Target, ferredoxin: MTHFVTDKCIKCKYTDCVEVCPVDCFYEGKNMLVINPDECIDCGVCIPECPVDAIVTDDSTKDIQDLGDELLTSEQKTFRLFYNINAEYSKKWPQITAKKQPLDTAEEYKEKKDKSIHFNENVEQSNADDY

Starting binder, a nanobody (VHH): QVQLQESGGGLVQAGGSLRLSCAASGTTVSLDSMGWYRQAPGKQREWVAGIKKSGSLIYADFVKGRFTISRDNAKNTVFLQMNSLKPEDTAVYYCNRHEPGGSLDDAPWGKGTQVTVSS

The two are predicted to dock like this:
Amino acid sequence: MTHFVTDKCIKCKYTDCVEVCPVDCFYEGKNMLVINPDECIDCGVCIPECPVDAIVTDDSTKDIQDLGDELLTSEQKTFRLFYNINAEYSKKWPQITAKKQPLDTAEEYKEKKDKSIHFNENVEQSNADDY
Amino acid sequence: QVQLQESGGGLVQAGGSLRLSCAASGTTVSLDSMGWYRQAPGKQREWVAGIKKSGSLIYADFVKGRFTISRDNAKNTVFLQMNSLKPEDTAVYYCNRHEPGGSLDDAPWGKGTQVTVSS
């Protein structure tokens, strides 16, 4: 069982979860984070750290990957979408290993629902400390 | 080749303390994220505590306040100080490192060190 980041992270990116990840399996896009499912060790410590509860286990989402849309609730469709987004973009986006300031839009979007329409595949300009 | 040698386990009464050591060779403990893991018979290996490359310390909820991870870079060694031990802490304890991009399933595991806590 691994974890993934849902649309609740979009336009917020509080990044508290990054600080507590013992294996640094978070990757950073322009307006959300994603988890690399191959690197995650299933420790669960990131879940309570997210102010918007964006991180969930992949437990039930794996079981719905092959089901048709007519068999899924709206939430299940969103979870399936973001489960797959995490797997794909954790291989494309740069790693984030340190907490950063939330996005300027975070407080505005903190409690907004159904933010998947704002998904942005582009990367943030990184200022990671590597040399 | 990376080699990790755990030591310091033993039999201790509940409420007691032990200090585990993880001596590393073929890697430098200050350059990697290091962690302690444990496995009880018939259970999956579970993460206990970690020290990130940055020096940040992270603990599983079931050990918070009782265990302390540290490292001594001069000795290339990571430690786990275990206080207020409970019978449910009985397990084989392992250390390991996390390489960027690496999976724990592919990591080289040592023999571990047995910790047994009697009631």

Residues are numbered sequentially along each chain, not by an antibody scheme. All structures here are computed, as is every judgement that a mutation strengthens, weakens or maintains binding.

The site on ferredoxin spans helical V18, E19 and V20, strand residue Y27, and loop residues C21, P22, V23, D24, D38, E39, I41, C43, V45, Q95 and T97. It mixes nonpolar surface with acidic side chains.

In the starting binder, framework W47 lies against target P22, I41, C43 and V45. In CDR2, K52 forms a salt bridge with target D24 and hydrogen bonds to the backbone of target V18 and C21, while I58 rests on target V20 and P22. In CDR3, H98 contacts target V23 and hydrogen bonds to its backbone, the backbone of G101 bonds to target E39, and L104 meets target I41.

Each mutant is built from and compared with the working design, initially this starting binder. Mutations always refer to binder residues.

What does S33P/S56I do in CDR1 and CDR2?

Result: A predicted gain. S33 only grazes target P22 and D24, whereas proline settles against target V23 and D24. At 56, isoleucine turns a faint contact with target E19 into packing. Added nonpolar surface probably improves the fit, though neither mutation can be credited separately. Both enter the working design.

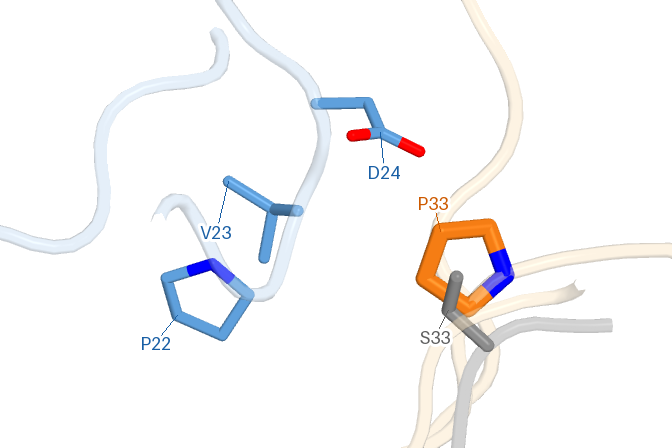
S33P beside target P22, V23 and D24, with the old side chain gray, the new one orange and target residues blue. Only one of the repeated predictions is pictured each time, with dashes for its possible hydrogen bonds; the text counts only contacts that most of the models share.

What happens with G101Y in CDR3?

Result: It is predicted to be harmless. Tyrosine keeps glycine's backbone hydrogen bond to target E39 and adds packing and a backbone bond with target Y27. Binder G102 also bonds to target E39. These extra contacts bring no clear benefit, so G101 stays.

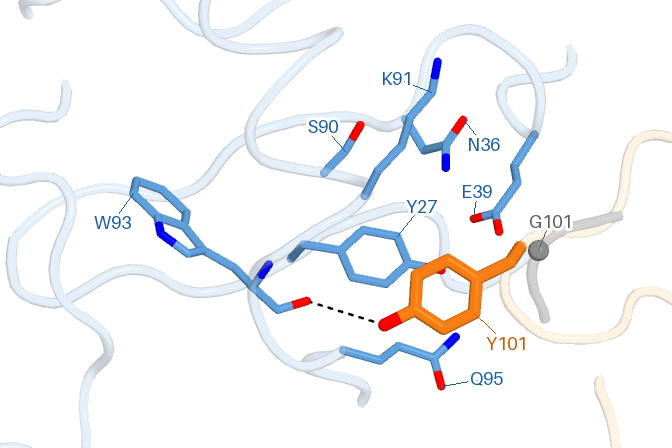
G101Y with target residues including Y27, E39 and Q95.

How does I56S/I58P fare in CDR2?

Result: A large predicted loss. Serine trades packing on target E19 for a hydrogen bond, and binder K52 loses its bond to that residue's backbone. Proline still touches target V20 and P22, but its constrained backbone may distort this stretch. The two effects are not separated, and both isoleucines remain.

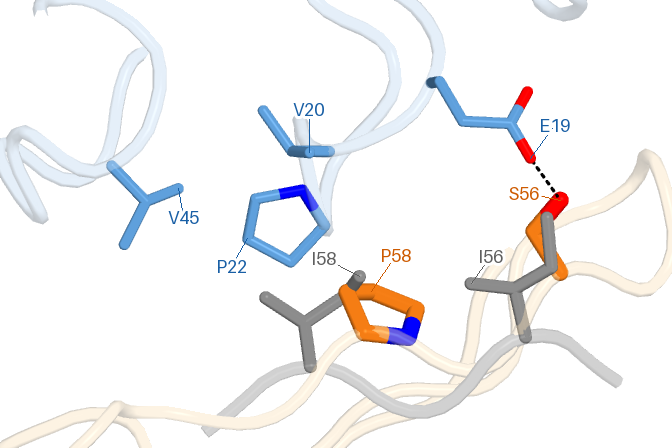
I56S/I58P with target E19, V20, P22 and V45.

What about I58L?

Result: It is predicted to be tolerated. Leucine, similar in size and equally nonpolar, covers target V20 and P22 as isoleucine does. Binder W47 loses contact with target V45, and H98 loses its backbone bond to target V23 and packing on target E39, without evident cost. I58 is retained.

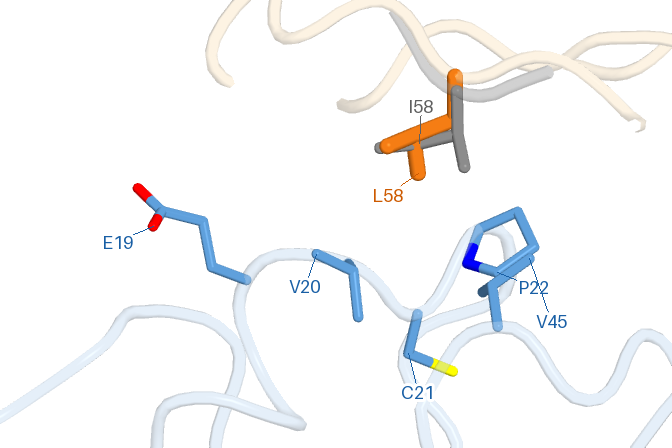
I58L with target E19, V20, C21, P22 and V45.

How does I56V compare?

Result: Predicted binding is essentially unchanged. Valine is one carbon shorter and only brushes target E19, so close packing there seems dispensable. The working design keeps I56.

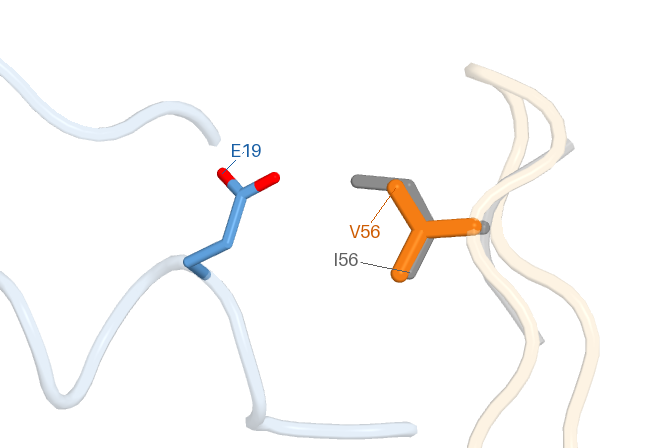
I56V beside target E19.

What follows from I58W/H98I?

Result: The mutant is predicted to bind far more weakly, and it cannot be placed reliably on the target. Tryptophan may be too bulky where I58 meets target V20 and P22. Isoleucine lacks the polar ring with which H98 can bond to the backbone of target V23. Either could be responsible, and neither is kept.

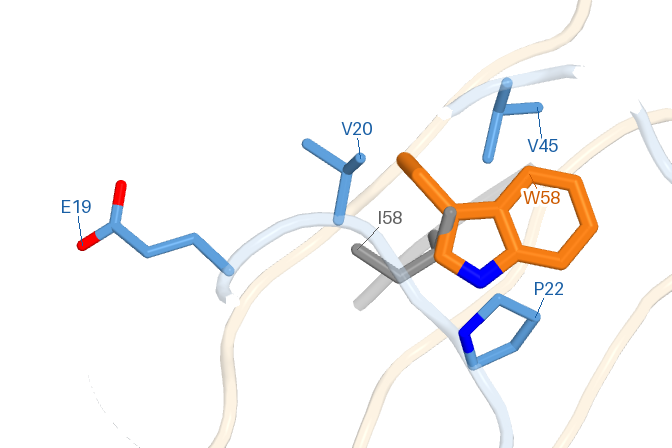
I58W with target E19, V20, P22 and V45.

What does G102K do in CDR3?

Result: It is predicted to be advantageous. Glycine lies at the fringe of target D38 and E39, lysine hardly reaches E39, and binder K52 loses its bond to the backbone of target C21. The contacts do not explain the gain. Attraction to the acidic surface or a less flexible loop might contribute. K102 joins the working design.

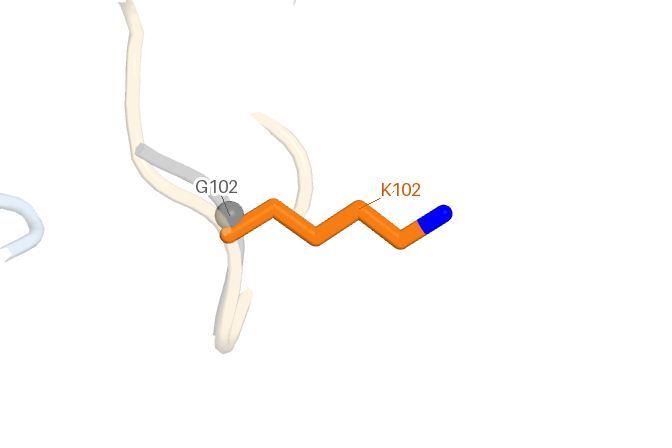
G102K, with no target residue near enough to be drawn.

How does I58E/H98W fare?

Result: It is predicted to be severely damaging, and the model finds no dependable binding position. Glutamate puts a charge where isoleucine covers nonpolar target V20 and P22. Tryptophan may crowd the space H98 occupies beside target V23 and E39. These explanations cannot be told apart, and the pair is dropped.

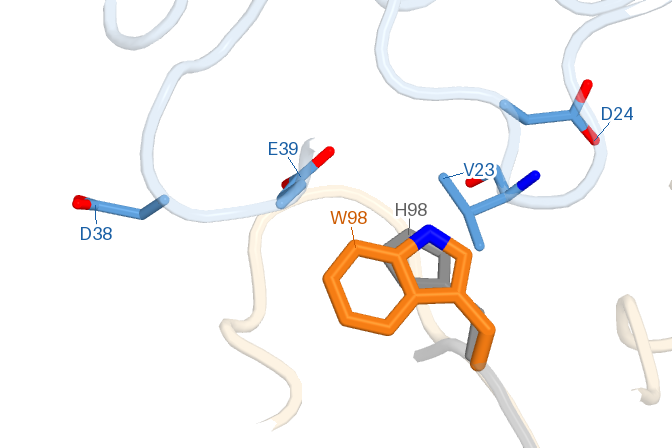
H98W overlaid on the working design's pose, with target V23, D24, D38 and E39.

What happens with K102L/L104I in CDR3?

Result: Neither a predicted gain nor a loss. L102 stays on the edge of target D38 and E39, I104 takes over leucine's contact with target I41, and binder K52 regains its bond to the backbone of target C21. A positive charge at 102 therefore seems unnecessary. The working design stands.

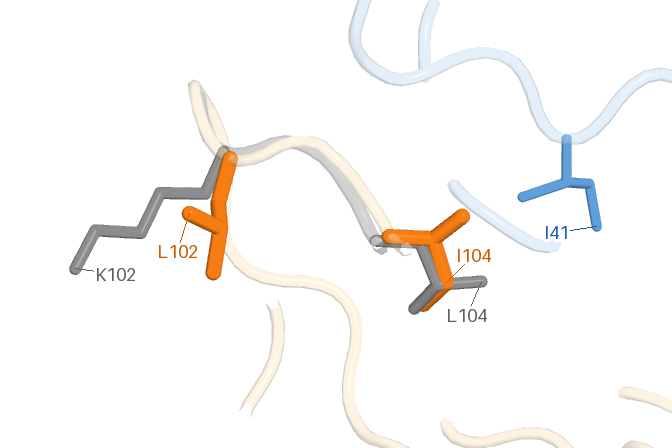
K102L/L104I with target I41.

What about P100R, also in CDR3?

Result: The mutation is predicted to be tolerated. Arginine leans on target Q95 as proline does, while binder S103 loses its bond to the backbone of target D38. The added charge finds no salt bridge, and the mutation is not adopted.

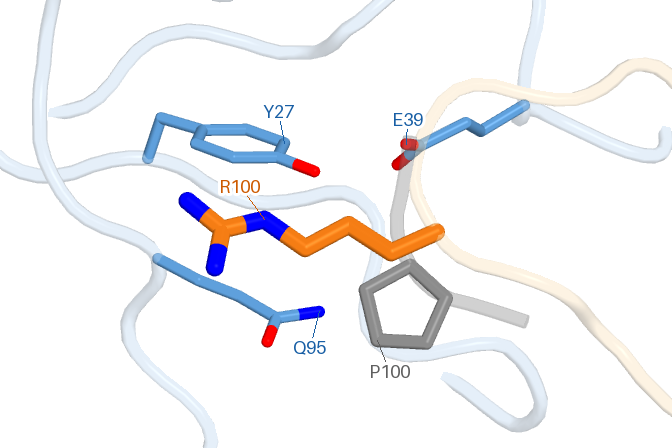
P100R with target Y27, E39 and Q95.

How does P33M compare in CDR1?

Result: The mutant is inferior by the score. Both residues contact target V23 and D24. Binder K52 shifts, exchanging its backbone bond to target E19 for one to target C21, and now packing on E19. Compact, rigid proline may fit or support the loop better than flexible methionine, though the contacts alone do not show why. P33 stays.

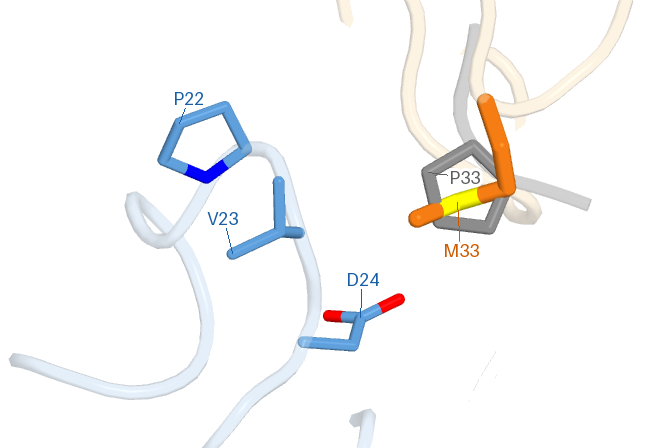
P33M with target P22, V23 and D24.

What does K102L/S103R do?

Result: Predicted binding holds steady. Arginine keeps serine's packing on target D38 and replaces its backbone hydrogen bond with a salt bridge. L102 remains peripheral, and binder K52 again bonds to the backbone of target C21. Even with a new charge pair the mutant has no advantage, so it is set aside.

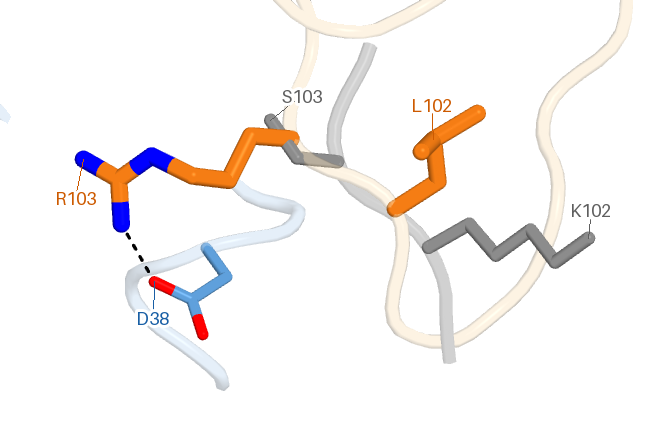
K102L/S103R with target D38.

What follows from P100K/L104M?

Result: The mutant is predicted to bind more tightly. Lysine preserves the contact with target Q95, and methionine the one with target I41. The new hydrogen bonds appear elsewhere, from binder K52 to the backbone of target T97 and from H98 to target E39. CDR3 may be settling into a better position, but neither mutation is tested alone. Both are carried forward.

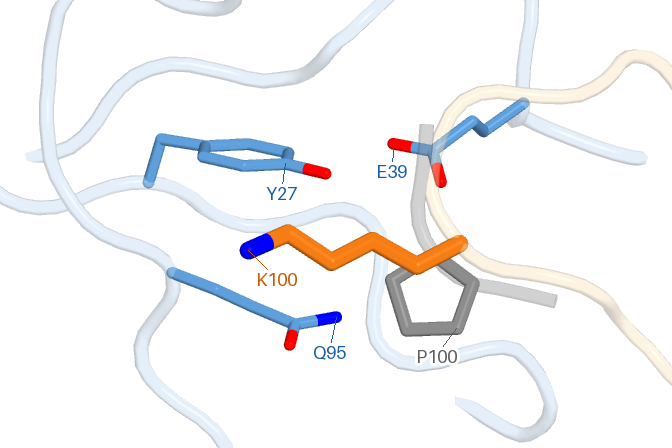
P100K with target Y27, E39 and Q95.

How does Y59R/H98N fare?

Result: It is predicted to be harmful. In CDR2, Y59 only skims target V45, and arginine makes no lasting contact. N98 still touches target V23 but loses histidine's bond to its backbone and all contact with target E39. Binder I56 also slips off target E19. The losses at 98 are a plausible cause, although Y59R may contribute. Neither is kept.

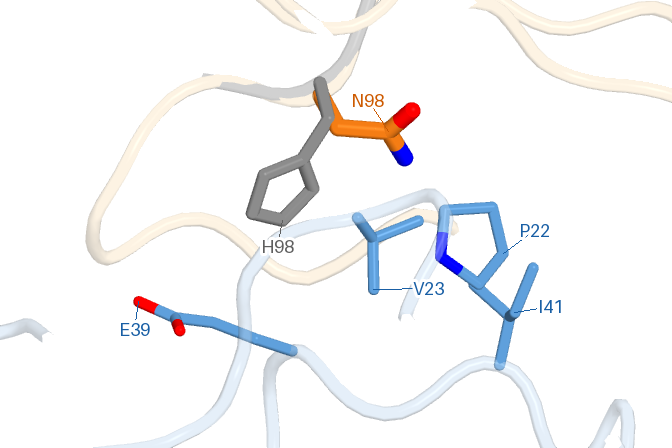
H98N with target P22, V23, E39 and I41.

What happens with K52Y/I56V in CDR2?

Result: A large predicted loss, with no trustworthy placement of the binder. Tyrosine cannot reproduce lysine's salt bridge with target D24 and is poorly suited to replace its bonds to the backbone of target V18, E19 and T97. Since I56V alone is tolerated in an earlier working design, K52Y is the likelier cause. The pair is discarded.

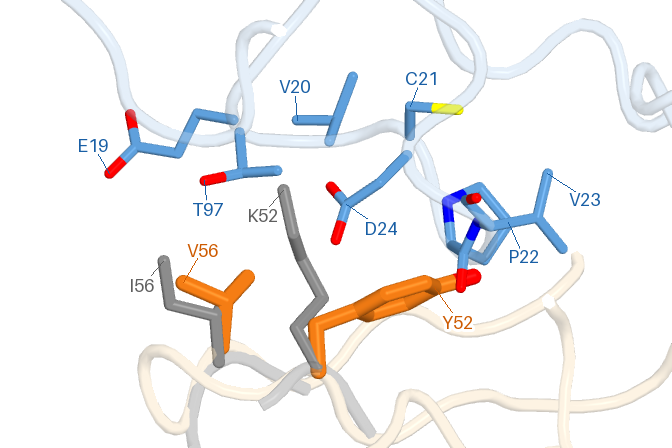
K52Y/I56V overlaid on the working design's pose, with target residues including E19, D24 and T97.

What about I58L/H98Y?

Result: The pair is predicted to be strongly damaging. Leucine still covers target V20 and P22. Tyrosine keeps the packing on target V23 and E39 and the bond to E39, adds a bond to target Q95, but loses the one to the V23 backbone. Binder W47 leaves target V45, K52 swaps its bond to target T97 for one to C21, and K100 reaches target Y27.

I58L alone is harmless in an earlier working design, which points toward tyrosine. That mutant also lacks the V23 bond, so the larger ring may matter more than the missing bond. The working design is unchanged.

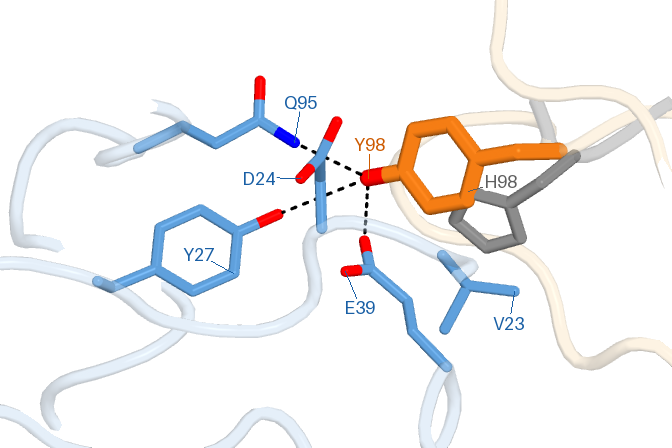
H98Y with target V23, D24, Y27, E39 and Q95.

What does K52G/K102R do?

Result: The mutant is predicted to bind much more weakly. Glycine gives up the salt bridge to target D24 and the backbone bonds to target V18, E19 and T97, while binder H98 loses its bond to target E39. Arginine, like lysine, stays at the margin of target D38 and E39, so removing K52 probably accounts for the loss. Both lysines remain.

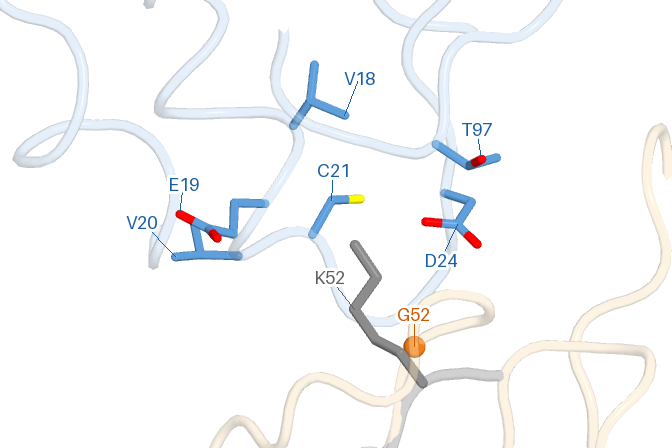
K52G with target V18, E19, V20, C21, D24 and T97.

How does K52L compare?

Result: A large predicted loss, and the binder's position becomes uncertain. Leucine offers hydrocarbon bulk but no charged tip to pair with target D24 or bond to the nearby backbone. This single mutation isolates the importance of K52, which is retained.

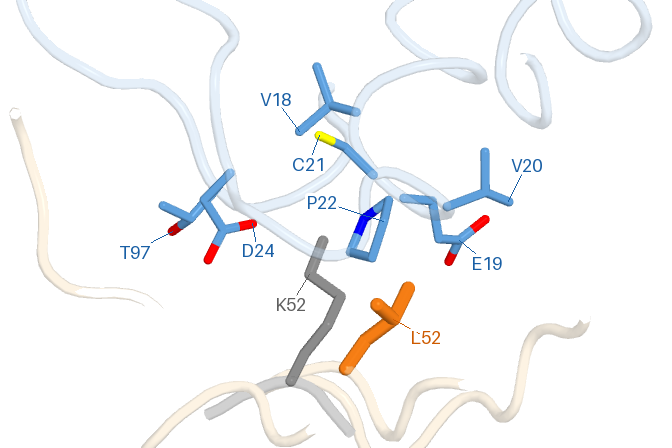
K52L with target residues including V18, E19, D24 and T97.

The best design overall carries S33P/S56I/P100K/G102K/L104M. It is predicted to bind far more tightly than the starting binder, and its interface is modelled with confidence.

Its sequence is: QVQLQESGGGLVQAGGSLRLSCAASGTTVSLDPMGWYRQAPGKQREWVAGIKKSGILIYADFVKGRFTISRDNAKNTVFLQMNSLKPEDTAVYYCNRHEKGKSMDDAPWGKGTQVTVSS

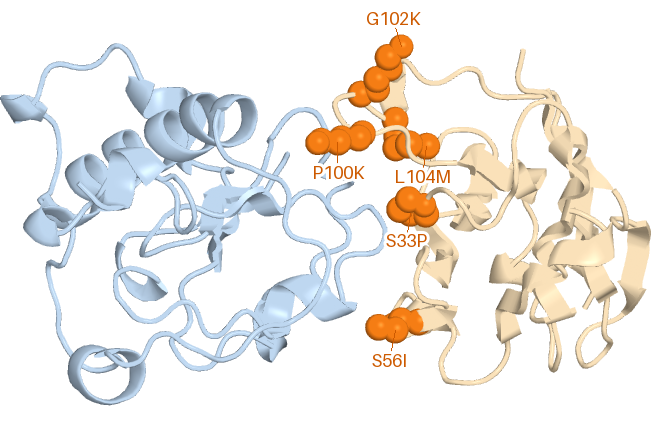
The whole final complex, with ferredoxin pale blue, the nanobody pale orange and side chains that differ from the start as orange spheres.

For this target, the predictions favor lysine at binder position 52, where a long, positively charged side chain reaches target D24 and a cluster of backbone oxygens. They also favor histidine at 98, a compact polar ring between target V23 and E39. Every mutant replacing H98 fares worse, although each carries a second mutation.

Around these polar contacts, the predictions favor a close nonpolar fit: proline at 33 against target V23 and D24, isoleucine or valine at 56 near target E19, and isoleucine or leucine at 58 over target V20 and P22. Leucine, isoleucine or methionine at 104 can cover target I41. Binder W47 spans the patch around target P22 and I41, but is never itself mutated.

Binder positions 100 to 103 are more permissive. The best design has lysines at 100 and 102, yet extra positive charge or extra contacts here do not reliably improve predicted binding. The changes to avoid are uncharged replacements at 52 and methionine at 33. On the less direct evidence of paired mutations, the predictions also argue against replacing H98 or putting proline, tryptophan or glutamate at 58.